An aspartate sits on a helix near the C-terminus of our target, a charged side chain flanked in the sequence by an isoleucine and a leucine. The protein is an anti-sigma factor antagonist from Bacteroidota, and this is its sequence: MSFSTKKYDNYTLIVFSTDKLDAVVSPDLKAELVLINKGGEKNILIDLTSVKYCDSSGLSALLIGNRLCKEASGSFILSCLQASVQKLIVISQLDSVLTITPTLPEAIDLLFMEEIERDLDLGDLDD

Our binder is a nanobody, which starts out like this: EVQLLESGGGEVQPGGSLRLSCAASGFTFSSAFMSWYRQAPGKQREWVSTITGDGYTRYAESVKGRFTISRDNAKNTLYLQMSSLRAEDTAVYYCAKPERNRGSIWYSYEYYWGQGTLVTVKP

This is the structural model for those sequences.
């Protein structure tokens, strides 16, 4: 198993168990992200603790997840990146596109803040 | 520079009350989202409550009905009124301000944190 998926009330968490997010893993990850999104989940958190290597195929899968969540007015948040993966994101100029926190608890908290912000933007209390 | 300074922690009996304060400076307080977090010994930091600049609030389920977050924009101060305290509420409490692009190219969001104030609920 390259990753596991766990559904929570307000988000779905993906946790990697392999040290590589590459072309071997990327197709399965893309398929899972699409299934989660089609199932109605707009909020996805990714725990990358185990991942020591990511290539362009892996980045493509993460970008698909980001787009799916953004189009659904939800959140896509990466957490626990090792330095090698963070450097790839910066070199690829994706640090302005992808949302990253140092730890999973911070990702969960940021999700709640983003949902509050979206509720205020979408919810007119006069409605 | 953003500065957050918590105060009001201490020892309290179960069922007691405490009011935490966070003095804020270095940013436009009245428009900022402000949060309280806590960390019990040996546990991960957990979210407690958030208040928007306009005063909308959200609470963790574990504190709902017992804790009240508030702000005084004239004094640049964030508050957490805690009541019906339990042993499980024992933690270091942190004032937090989320910040986008705060000088680290490694993270899209980081939080400014205070130094924390210890709340101990004696068994």
């Amino acid at each position: 198993m390259s990753f596991s998926t766990k559904k929570y009330d307000n988000y779905t968490l993906i946790v990697f168990s392999t040290d590589k997010l590459d072309a071997v893993v990327s197709p399965d990850l893309k398929a899972e992200l699409v299934l989660i999104n089609k199932g109605g989940e707009k909020n996805i958190l990714i725990d990358l603790t185990s991942v020591k290597y990511c290539d362009s195929s892996g980045l493509s899968a993460l970008l698909i997840g980001n787009r799916l969540c953004k189009e659904a007015s939800g959140s896509f948040i990466l957490s626990c990146l090792q330095a090698s993966v963070q450097k790839l994101i910066v070199i690829s100029q994706l640090d302005s596109v992808l949302t990253i926190t140092p730890t999973l608890p911070e990702a969960i908290d940021l999700l709640f803040m983003e949902e509050i912000e979206r509720d205020l933007d979408l919810g007119d209390l006069d409605d | 520079e953003v500065q957050l300074l918590e105060s009001g922690g201490g020892e309290v009996q179960p069922g007691g009350s405490l009011r935490l304060s966070c003095a804020a400076s270095g940013f436009t307080f009245s428009s900022a989202f402000m949060s309280w977090y806590r960390q019990a010994p040996g546990k991960q930091r957990e979210w407690v409550s958030t208040i928007t600049g306009d005063g909308y609030t959200r609470y963790a389920e574990s504190v709902k009905g017992r804790f009240t977050i508030s702000r005084d924009n004239a004094k640049n101060t964030l508050y957490l009124q805690m009541s019906s305290l339990r042993a499980e509420d024992t933690a270091v409490y942190y004032c937090a301000k989320p910040e986008r692009n705060r000088g680290s190219i490694w993270y899209s969001y980081e939080y400014y944190w205070g130094q924390g104030t210890l709340v101990t609920v004696k068994p």

We number each chain sequentially, without an antibody scheme, so that aspartate is the target's D109. Structures and outcomes alike are computed rather than measured, with each effect coming from a comparison of predicted interfaces. Every step is made on the best design so far, the working design, and judged against it. At the outset, the nanobody has no reliable placement on the target.

We begin with S35D, in CDR1, which is computed to be unfavorable. A small hydroxyl gives way to a negative charge, but neither version docks convincingly, so we have no trustworthy contacts to explain the result.

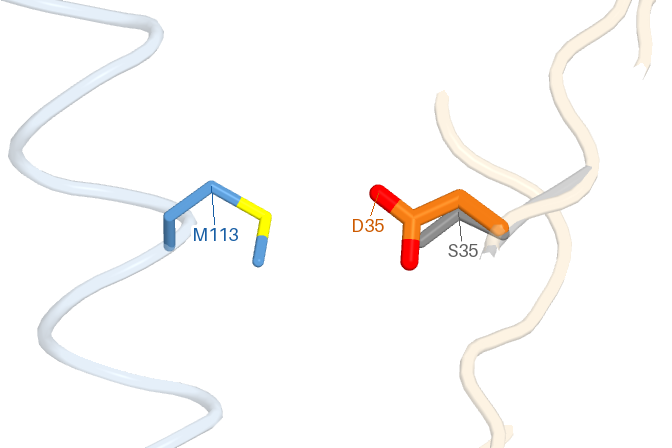
S35D near target M113, with the old binder laid onto the new pose, the old side chain gray, the new one orange and the target's residue blue. In every panel, a dashed line is a polar contact in that particular model; the text follows the consensus of the predictions, so the two can differ.

The opposite charge, S35K, is also disfavored by the calculation, and the placement remains uncertain. Since both charges fare worse than serine, this position may prefer something small and neutral.

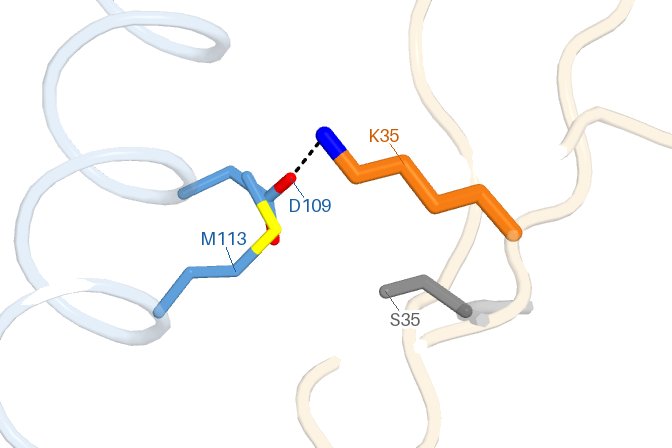
S35K with target D109 and M113.

Next comes R58N/S108L, which is predicted to impair binding. It takes a positive charge from CDR2 and puts a greasy side chain in CDR3. With no dependable pose, and both replacements made together, we cannot apportion the blame.

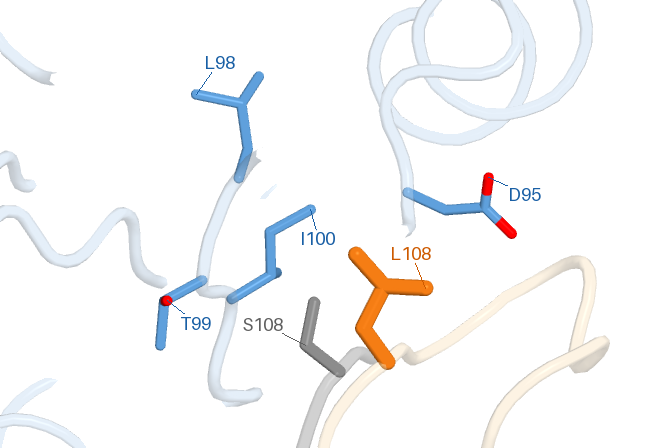
S108L with target D95, L98, T99 and I100.

F33A/Y56F is predicted to be deleterious. CDR1 gives up an aromatic ring and CDR2 a hydroxyl, and again no clear interface emerges for us to read.

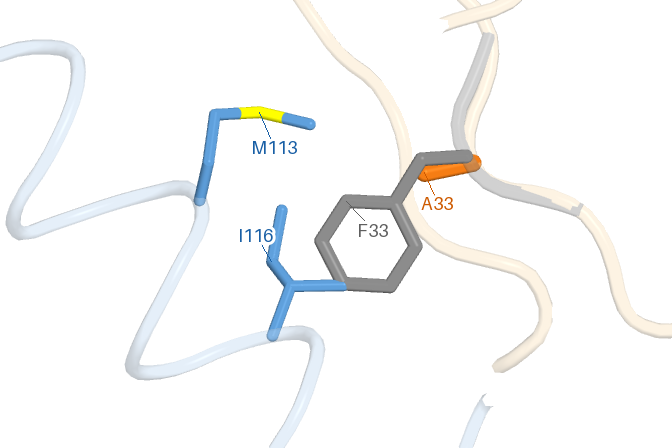
F33A near target M113 and I116, with the old binder superimposed on the new pose.

R100P, in CDR3, is computed to be unfavorable. Proline removes a charge and restricts the backbone, but the nanobody still finds no definite orientation. Our working design remains the starting sequence.

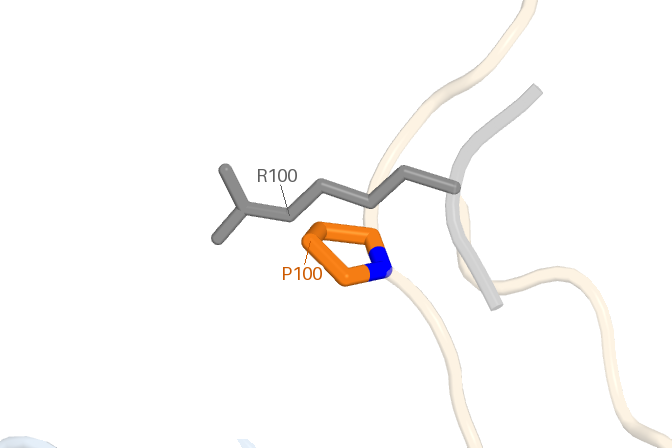
R100P, with the old binder superimposed on the new pose and no target residue near enough to draw.

Further along CDR3, Y111W is predicted to stabilize the complex greatly. With tyrosine the placement was unresolved; the tryptophan now lies against target T101, P102, E106 and D109, and hydrogen bonds to D109. An indole offers a broader surface than a phenol while still carrying a donor, which plausibly suits a spot where a strand, a loop and an acidic helix meet. We carry W111 forward.

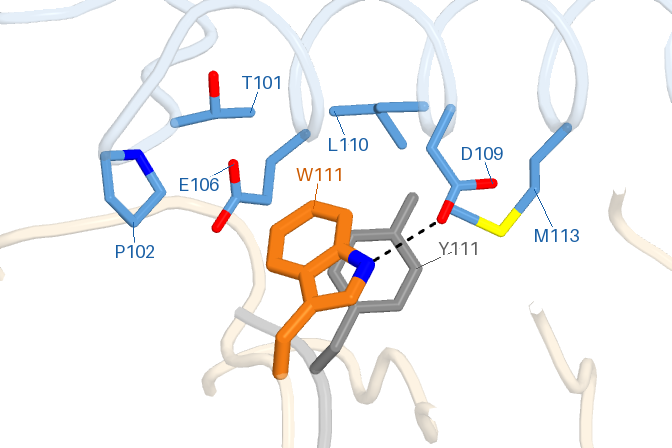
Y111W among target T101, P102, E106, D109, L110 and M113.

Back in CDR1, F33Y is predicted to be neutral. The phenylalanine rests on target M113 and E117, whereas the tyrosine keeps M113 and exchanges the packing on E117 for a hydrogen bond. Meanwhile, binder Y107 loses its packing on target I100, and W111 its packing on D109. Gains and losses may cancel, and we keep F33.

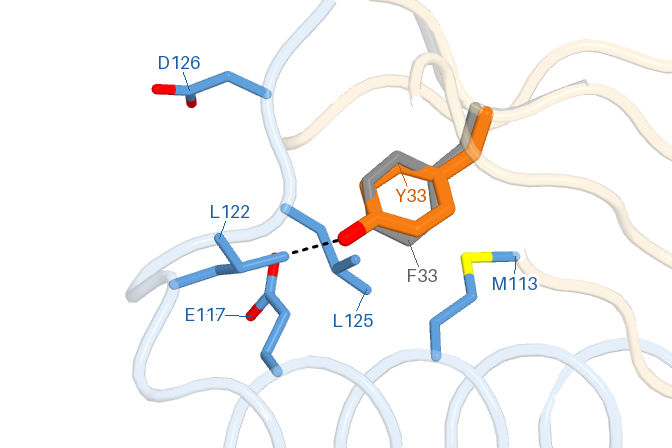
F33Y with target M113, E117, L122, L125 and D126.

R58L/W106K is predicted to destabilize the complex severely. In the working design, R58 lies along target F112 and I116 and forms a salt bridge with D119, while W106 covers target Q86, K87 and V90. After the replacements, the pose is no longer reliable. Leucine cannot make that salt bridge, and a lysine might be repelled by target K87, so either could be responsible.

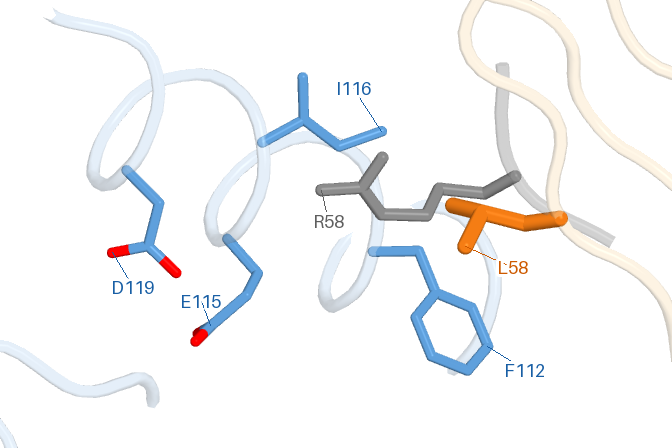
R58L with target F112, E115, I116 and D119.

T52M/S108V is strongly disfavored by the calculation. Beforehand, T52 in CDR2 touches target I116. S108 sits against target T99 and hydrogen bonds to the backbone of I100 through both its own backbone and its hydroxyl. Valine has no hydroxyl and methionine needs more room than threonine, but the variant cannot be placed with confidence, so the cause stays open.

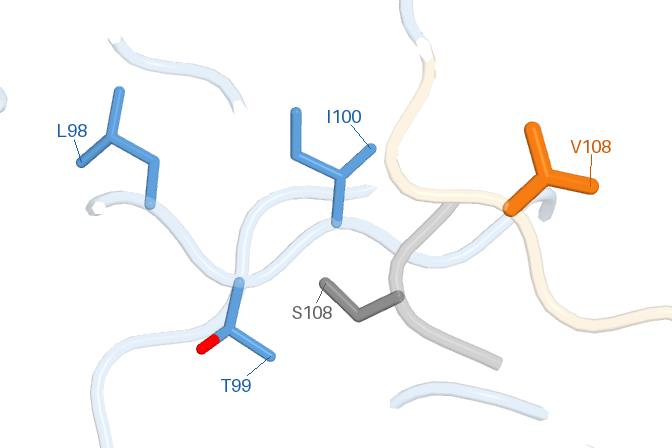
S108V near target L98, T99 and I100, with the variant laid onto the earlier design's pose.

Now take Y56H/W106L, which is predicted to improve binding. In CDR2, Y56 leaned on target L120, and the histidine only grazes I116 and L120. In CDR3, the leucine keeps target Q86, leaves K87 and V90, and reaches I100. Elsewhere, binder Y109 gains contact with target M113, and W111 with target L110. Perhaps smaller side chains let CDR3 settle against the helix, though we cannot credit either alone. Both join the working design.

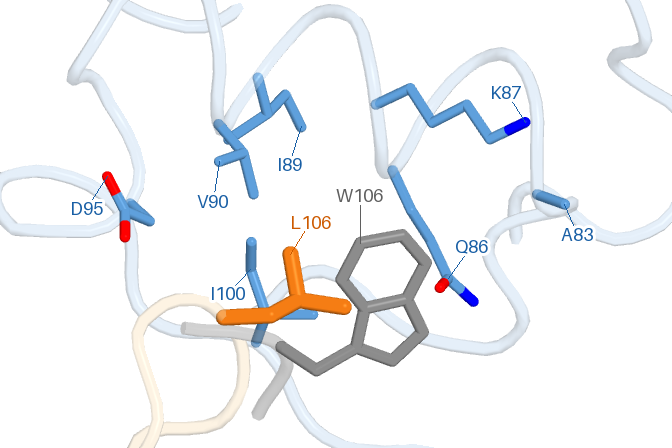
W106L with target residues including Q86, K87, V90 and I100.

On this background we revisit F33Y, and it is computed to be favorable. The tyrosine retains the phenylalanine's packing on both target M113 and E117 and adds a hydrogen bond to E117. Earlier, that bond came at the expense of other contacts; here it does not, which may explain the different outcome. We keep Y33.

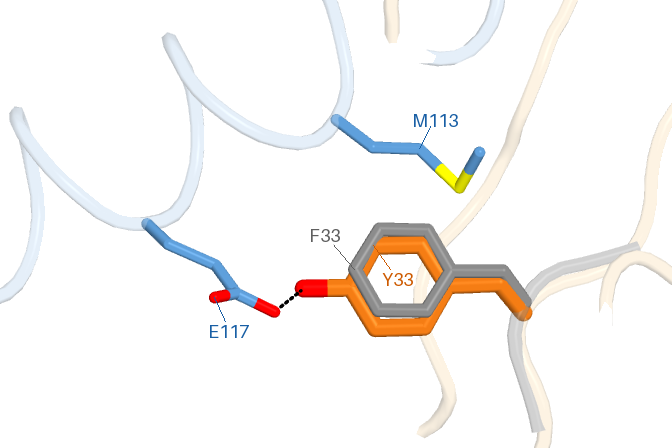
F33Y with target M113 and E117.

T52W is predicted to be highly deleterious. The threonine sat against target I116, and with tryptophan in its place the docking becomes uncertain. The large ring may be hard to accommodate in this particular sequence, although we have no reliable contacts to show why.

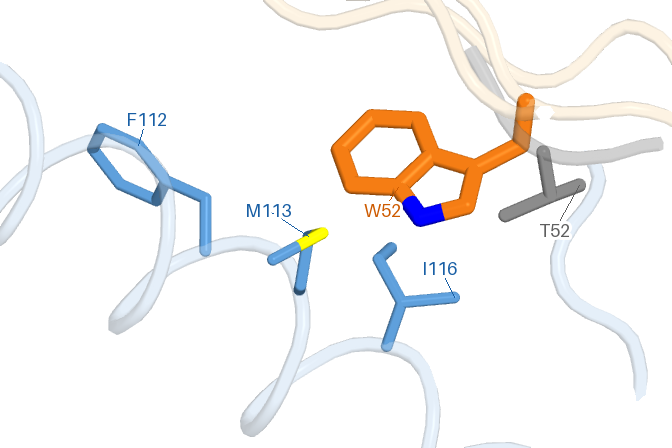
T52W with target F112, M113 and I116.

S108T is disfavored by the calculation. Threonine preserves the serine's hydrogen bonding to the backbone of target I100 and adds contact with T99, but binder W111 stops packing against D109. One reading is that the extra methyl nudges CDR3, so that a local gain costs something further along the loop. Serine stays.

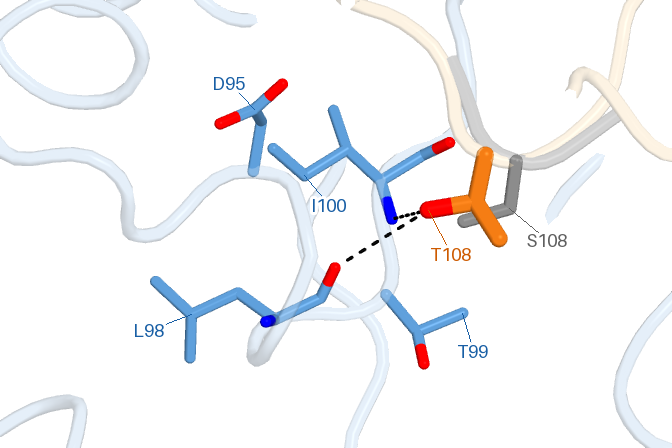
S108T with target D95, L98, T99 and I100.

Combining the two as T52W/S108T is predicted to impair binding sharply. Locally, little looks amiss: W52 meets target I116 as threonine did, and T108 keeps the bonds to I100, touches T99 and bonds to the backbone of L98. However, Y33 loses its hydrogen bond to target E117, and framework W47 loses both its contact with target I108 and its bond to D109. The cost probably lies in that loosened hold on the helix.

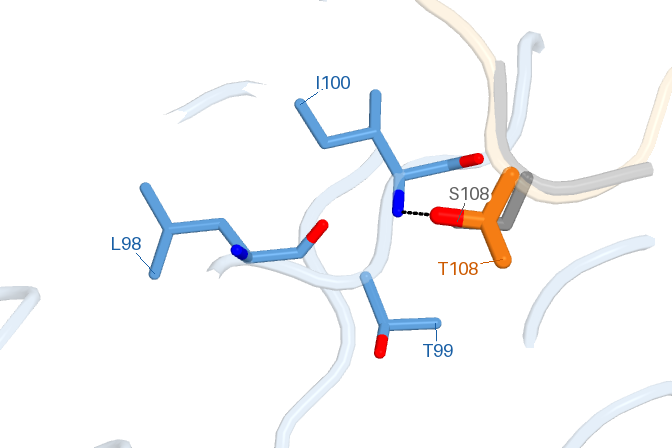
S108T with target L98, T99 and I100.

The reversion H56Y is predicted to be neutral. The histidine, by now resting on target I116 and L120, gives way to a tyrosine that contacts L125 instead. Either ring seems acceptable, which suggests that W106L mattered more in the earlier pair, although the background has since changed. H56 remains.

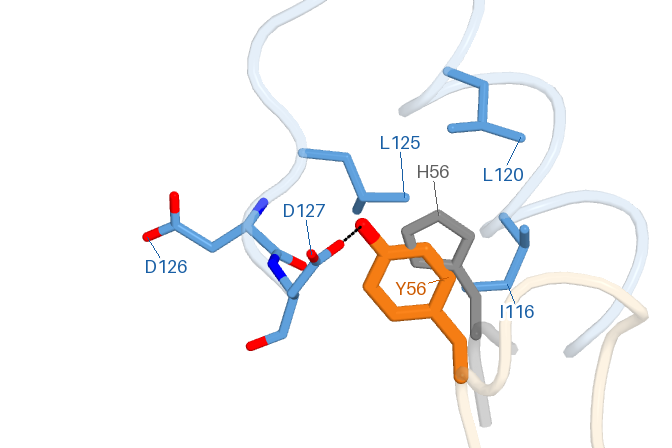
H56Y with target I116, L120, L125, D126 and D127.

T52W/I105K is predicted to be beneficial, and we adopt both replacements. W52 contacts target I116, like the threonine before it, and K105 in CDR3 only brushes target D95, like the isoleucine. Y33 gains a hydrogen bond to the backbone of target M113, while the S108 hydroxyl loses its bond to I100. Since T52W alone fared so badly on the same working design, I105K is what makes the tryptophan acceptable. Lysine might be drawn toward D95, or suit an exposed position better, but the contacts do not explain the rescue, and we never see I105K alone.

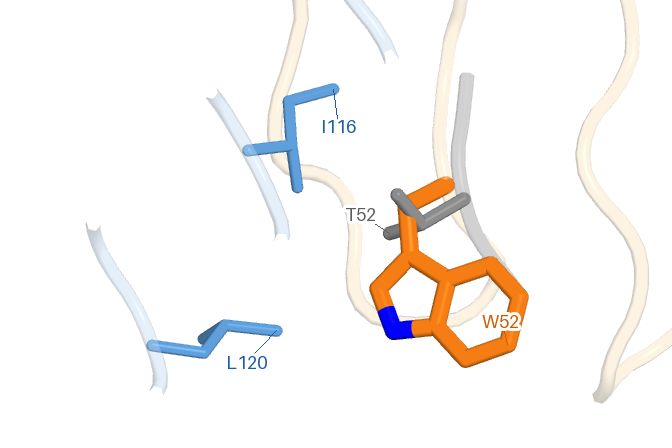
T52W with target I116 and L120.

That gives us the best design overall, F33Y/T52W/Y56H/I105K/W106L/Y111W, which has a confident pose and is predicted to bind far better than the start. Its sequence is: EVQLLESGGGEVQPGGSLRLSCAASGFTFSSAYMSWYRQAPGKQREWVSTIWGDGHTRYAESVKGRFTISRDNAKNTLYLQMSSLRAEDTAVYYCAKPERNRGSKLYSYEWYWGQGTLVTVKP

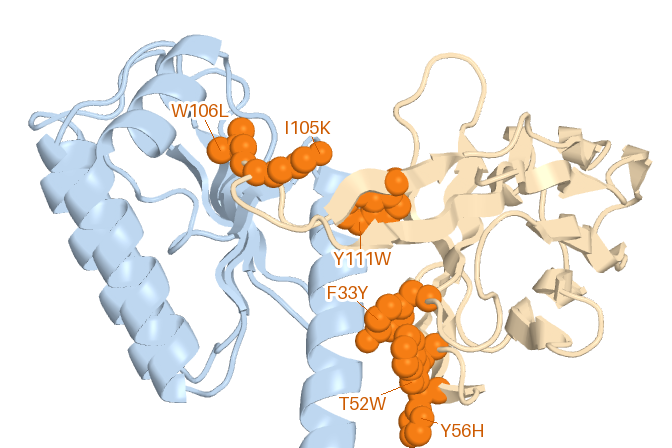
The whole final complex, with the target pale blue, the binder pale orange and the side chains that differ from the start as orange spheres.

So what does this target want? The predictions favor surrounding its D109 with neutral hydrogen bond donors, here the binder's S35, Y37, W47, T50 and W111. Tryptophan at 111 brings the clearest single gain, and Y37 and W47 show that the framework takes part too. Along the rest of the helix, the predictions favor side chains that both pack and meet an acid: Y33 on target M113 and E117, and R58 across target F112 and I116 to D119. Binder P98 and Y109 help cover M113. At the target's strand, they favor leucine at binder position 106 and tyrosine at 107, both reaching target I100 and Q86, while position 56 accepts histidine or tyrosine.

They argue against a charge at binder position 35, at least in the starting sequence, and against enlarging S108. Replacing R58 also looks risky, though it is only tried alongside other replacements. And they warn against judging a side chain apart from its background: tyrosine at 33 helps only after Y56H/W106L, and tryptophan at 52 is favored only in the company of lysine at 105.